A tyrosine in a loop of peptide deformylase from Alphaproteobacteria bacterium 33-17 lies between two helices of an 87-residue minibinder, within reach of both. Structures and binding outcomes alike come from a model, and none has been tested in the laboratory.

Target sequence: MAVLPIVVAPDPRLKKPSENVEKMDDETKKFIADMIETMYHAEGVGLAAVQVGVHKKIITLDVSDNGDSPQVFINAELVKKSEETKSYKEGCLSFPGQYSDVIRPDTITVRYRNEAWEECELEAAGLLAVCLQHEIDHTNGIVFVDHISDMKRRIILEKLRKKYK

Starting binder: SEAELVERAVRVYRRVLESGKFGEMVELEFRAILNKYLRRIAEIYEEGGDEEKAEELVEEYERRMEEEREERKREEEEFEREERRGR

In silico complex, binder last:
């Protein structure tokens, strides 16, 4: 397993929508293993493939207490979301050290394929729902600062531009 | 012992969480840092139990968590001041 370089904002690759995975082959399985290792190495709780420069709809996340239960979501789509919303302070491995409150649906239903290439459906609430929506956004070229005020987005992007040039 | 060092690291984690209101996602990230260090501690004991190295790792974790706490509070305070100026 390898640790992959993480793409940091304002890199335009983060804004490009990803494509569906068409099959689960050995190359894809190896890449997913590398994503999981990268997520843990970077001390993140979620990672989308675009964040390591690959525009495929692949998400890894681990919201477990012990950090030993990674979940994989392939070609994930929101099929239902609640009218009720909640605010969470969100961060992202591609926006190091930056956090902002984001309002999202409180509960969601996600349709996806797992690592075994099986079709799955999951109803999620709480932190899992926030993390899934955050990562699904990445697969559509949407980042968490797209959900906040223009002023705060500009401040965050300017800080990152100065720090990581 | 491994159990004592694990308990020490967990106490630091809890103390940091109690020191502020970081939000659930930030707190989950703090947990991810803890879990990474707990795995490194476990690896040391599996490889022969170099107690001194494990203690140094816990001390590194303690410093790291205090730095993370201070950095996030400082950046939040600076951002709030800028936002109040209307820019």

Changed positions belong to the binder, and the residues they contact belong to the target. Each mutant is built on the running best and compared with it.

The first mutant changes L to P at position 28, K to R at 36 and R to T at 64. L28 packs against V45, V63 and L127, while K36 and R64 form salt bridges with E43. The predicted loss is large, and no reliable pose emerges. Proline may distort the binder's second helix, and threonine cannot replace the third helix's salt bridge.

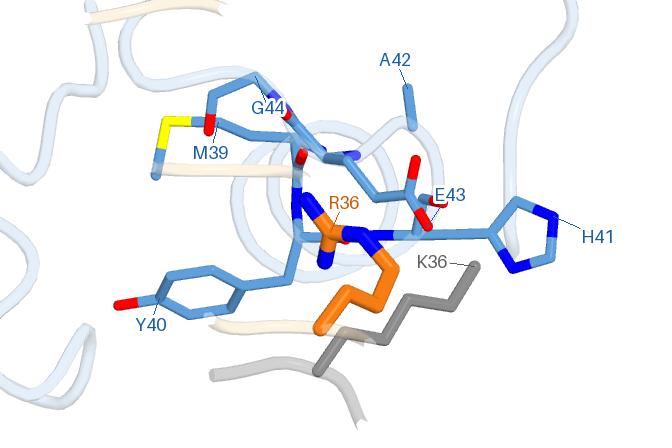
K to R at position 36 near target H41 and E43, with the old side chain gray, the new one orange and target residues blue. Each close-up shows one of several predicted models, with close polar atoms joined by dashes; the text counts only contacts that most of the models share.

The next changes are E to Y at position 29 and R to Y at 72, where both original residues hydrogen-bond to the loop tyrosine, Y99. Predicted affinity is much higher, and this mutant becomes the running best. Y29 lies against V45, E90, G91 and Y99 and hydrogen-bonds to the G91 backbone, while Y72 rests on K89 and Y99. The rings probably bury more surface than the charged side chains did.

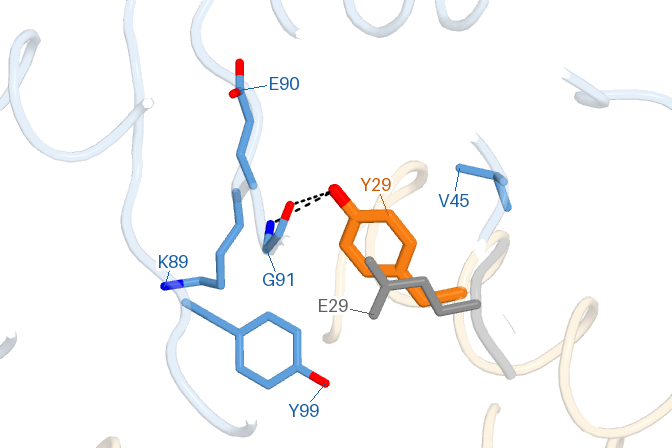
E to Y at position 29, with target V45, K89, E90, G91 and Y99.

Y to W at position 29 alters that G91 contact, and R to V at 31 replaces a hydrogen-bond donor to the D65 backbone. Computed binding goes down sharply. W29 keeps Y99 but bonds to the E43 backbone instead of G91, and V31 only grazes its loop. Tryptophan may fit the tyrosine's space poorly, though either change could be responsible.

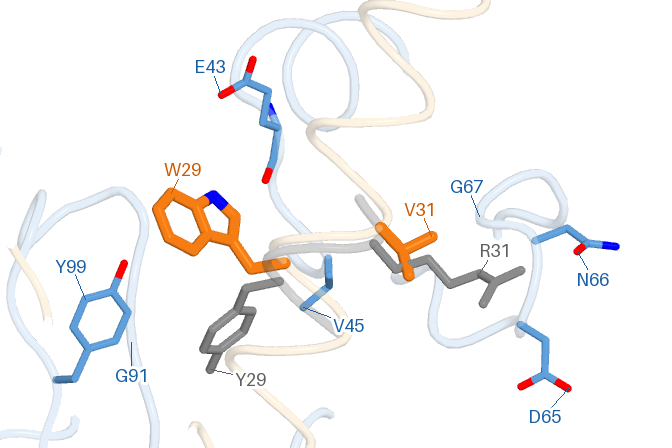
Y to W at position 29 and R to V at 31, with target E43, D65, G91 and Y99.

Another mutant pairs R to M at position 39, which leans on Y40, with E to D at 76, which skims K89. It is a far poorer predicted binder, with no dependable pose. Such modest original contacts do not explain the result.

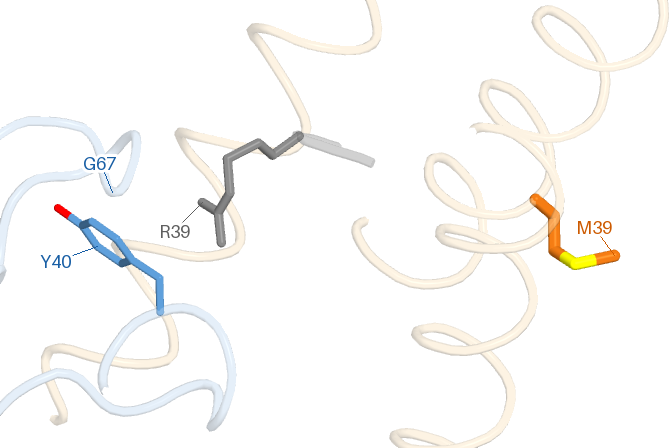
R to M at position 39, with target Y40 and G67.

R to E at position 40 and A to K at 42, neither in steady contact, accompany E to L at 75, a salt-bridge partner of K159. The result is a predicted gain, and all three changes are carried forward. Positions 40 and 42 stay clear of the target, L75 packs on Q98, Y99 and K159, and binder E68 now hydrogen-bonds to Y99. Nonpolar packing by leucine is a plausible cause, but it is not isolated.

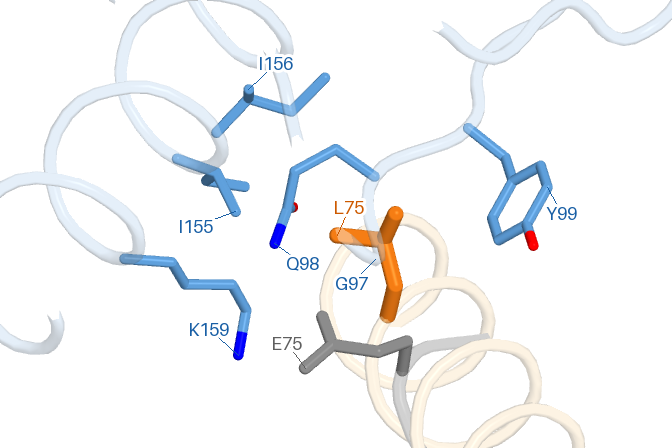
E to L at position 75, with target Q98, Y99 and K159.

Next come K to Q at position 36, E to D at 68 and E to Q at 76. The original residues contact H41 and E43, Y99, and K89, respectively. The changes are predicted to destabilize the complex greatly, leaving its arrangement uncertain. Neutral glutamines cannot form the salt bridges, and aspartate may fall short of Y99.

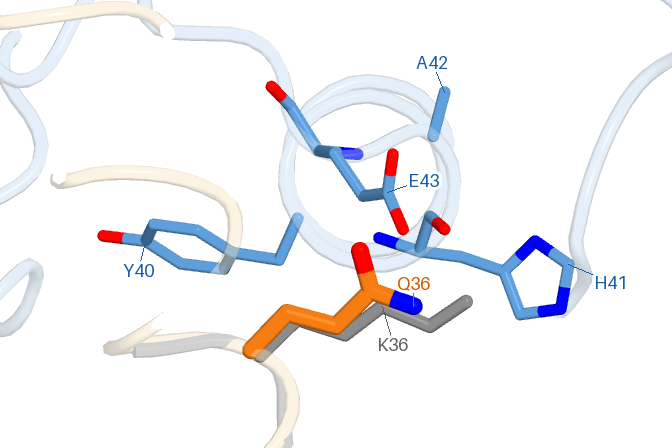
K to Q at position 36, with target H41 and E43.

Y to Q at position 29, Y to R at 72 and L to D at 75 all replace residues that pack on Y99. Predicted affinity is much lower. R72 still meets Y99 and bonds to the G97 backbone, but Q29 and D75 make only glancing contact. The target tyrosine appears to favor aromatic or aliphatic neighbors here.

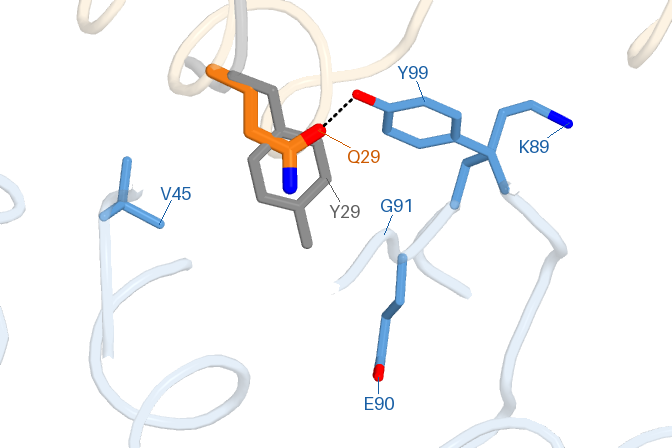
Y to Q at position 29, with target V45, E90, G91 and Y99.

Y to F at position 72, beside K89 and Y99, is combined with F to K at 79, which sits against K152, I155 and I156. Computed binding goes down. F72 keeps the tyrosine's partners, whereas K79 leaves the target helix for a salt bridge with D101. That charge pair probably fails to repay the lost packing.

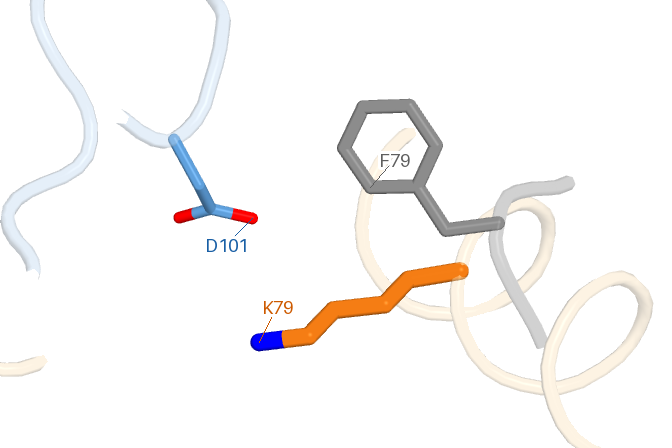
F to K at position 79, with target D101.

The following mutant has Y to T at position 29, the contact with V45 and G91, and F to L at 30, which brushes Y99. It is a poorer predicted binder. T29 hardly reaches the target, and L30 has no lasting contact. Threonine seems too small to span the surface that tyrosine covers.

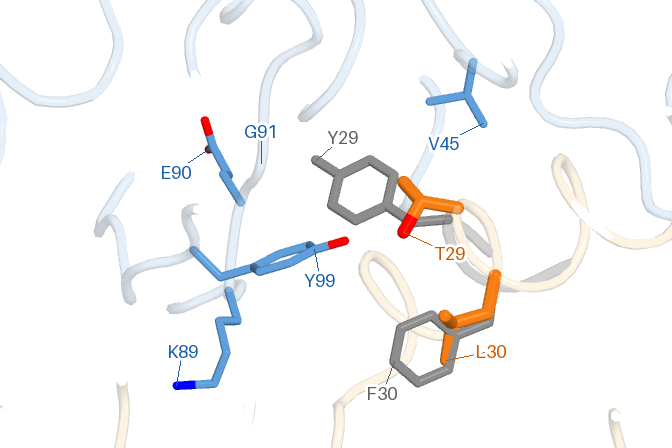
Y to T at position 29 and F to L at 30, with target V45, G91 and Y99.

N to T at position 35 replaces a residue that bonds to the D65 backbone and touches N66, and Y to K at 37 replaces one at the fringe of E43. A large predicted loss follows. Neither new residue engages the target, and binder M25 loses Y88 and V130. The asparagine may help hold the second helix in place.

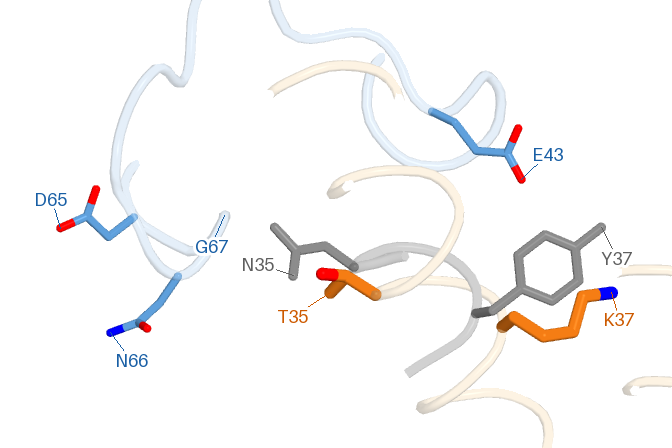
N to T at position 35 and Y to K at 37, with target E43, D65 and N66.

R to T at position 64, E to R at 68 and F to K at 79 alter the third helix's contacts with E43, Y99 and the I155 patch, respectively. Computed binding drops steeply, and the model settles on no pose. Disturbing separate anchors together may leave that helix too little support.

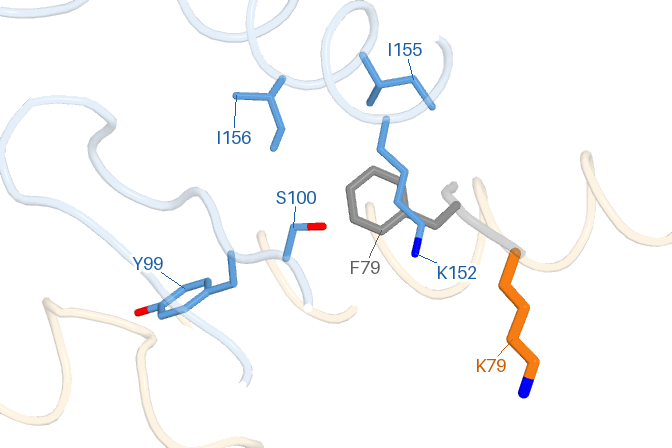
F to K at position 79, with target K152, I155 and I156.

K to R at position 36, E to D at 78 and E to K at 83 change the salt-bridge partners of E43, K159 and K152. Predicted affinity is essentially unchanged, and the running best stands. R36 and D78 keep their bridges, while K83 loses its own and just skirts M151. Preserving charge seems sufficient at 36 and 78, which suggests that the first mutant's predicted loss arises at 28 or 64.

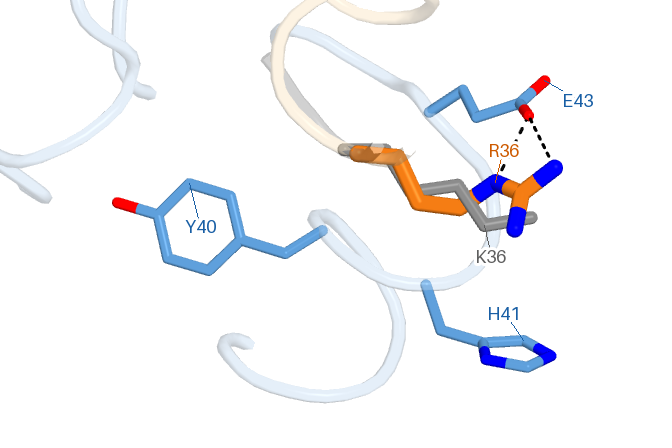
K to R at position 36, with target Y40, H41 and E43.

R to T at position 64, the E43 partner, and F to K at 79, on the I155 patch, are now tried as a pair. They are predicted to destabilize the complex markedly. The binder shifts, T64 scarcely reaches E43, and K79 again turns to D101. The original residues likely brace distant parts of the third helix.

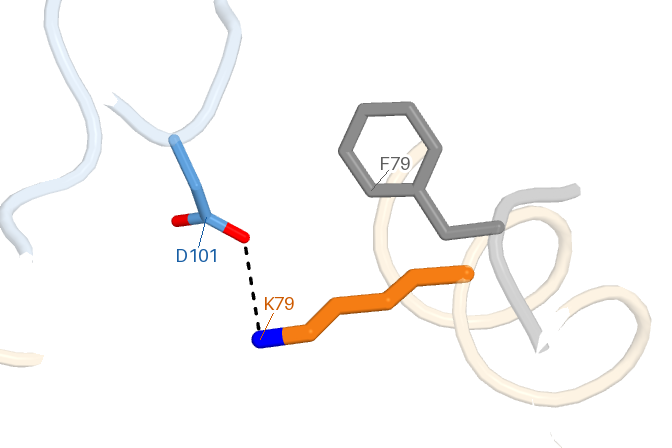
F to K at position 79, with target D101.

M to K at position 25 alters a residue nestled among Y88, K89, L127, V130 and C131, while R to I at 39 alters one touching Y40 and the G67 backbone. The mutant is a much poorer predicted binder, without a trustworthy pose. Burying a charge in that largely nonpolar pocket is probably costly, and isoleucine offers no side-chain hydrogen bond.

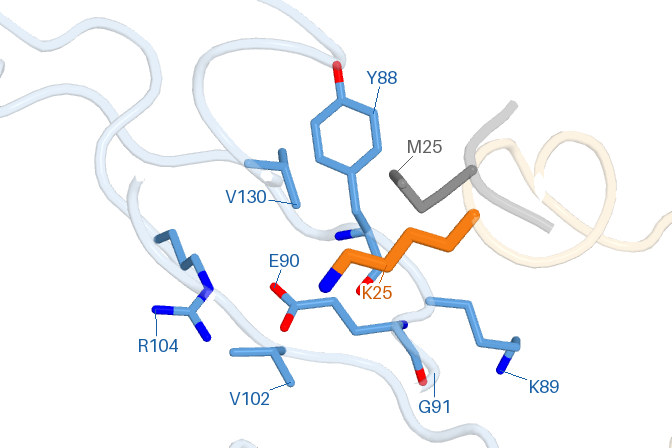
M to K at position 25, with target Y88, K89 and V130.

E to P at position 24, I to V at 33 and F to K at 79 replace residues resting on L127, E43 and the I155 patch, respectively. The predicted loss is large. P24 and V33 retain their partners, while K79 pairs with D101 but approaches the like-charged K89. Repulsion and lost packing may both contribute, although the change at 79 is never tested alone.

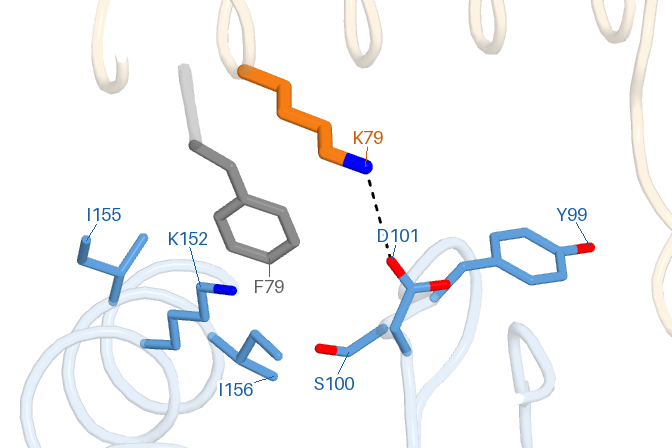
F to K at position 79, with target D101, K152, I155 and I156.

L to E at position 28, Y to F at 72 and E to G at 76 affect contacts with the V45, V63 and L127 cluster, with K89 and Y99, and with K89. Computed binding goes far down, and the binder cannot be placed with confidence. A carboxylate is probably ill suited to the nonpolar cluster, and glycine removes a salt bridge and may loosen the helix.

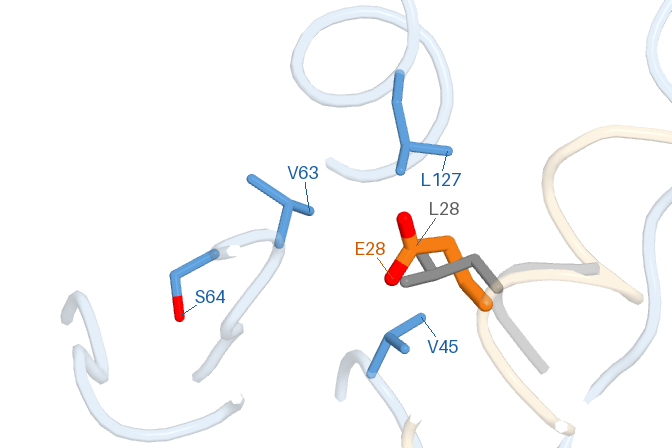
L to E at position 28, with target V45, V63 and L127.

The overall best carries E to Y at position 29, R to E at 40, A to K at 42, R to Y at 72 and E to L at 75. Its predicted affinity is far higher than that of the starting binder, and its interface is modelled with confidence.

Final binder: SEAELVERAVRVYRRVLESGKFGEMVELYFRAILNKYLREIKEIYEEGGDEEKAEELVEEYERRMEEEREEYKRLEEEFEREERRGR

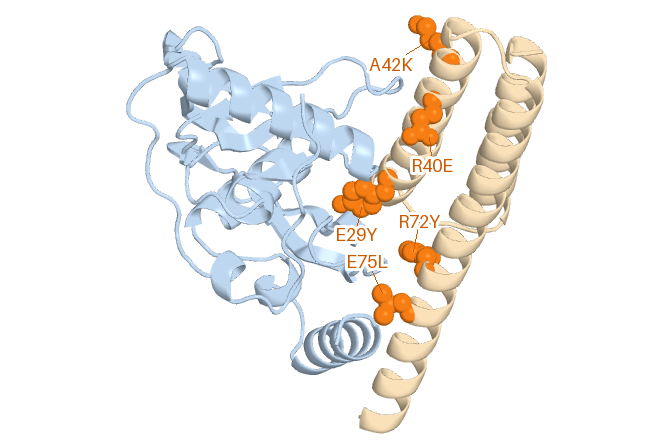
The final complex, with the target pale blue, the binder pale orange and side chains that differ from the start as orange spheres.

The predictions favor surrounding target Y99 with tyrosine at binder position 29, an aromatic ring at 72 and leucine at 75. They also favor nonpolar side chains on the target's hydrophobic patches: methionine at 25 by V130 and C131, leucine at 28 by V45, V63 and L127, and phenylalanine at 79 by I155 and I156. Around these, the favored pattern is positive charge at 36 and 64 facing target E43, and hydrogen-bonding side chains at 31, 35 and 39 along the target loop from D65 to G67.

The predictions argue against charge at 25, 28 or 79, proline at 28, and tryptophan or smaller polar residues at 29. Because every mutant combines changes, these preferences for individual positions remain inferences.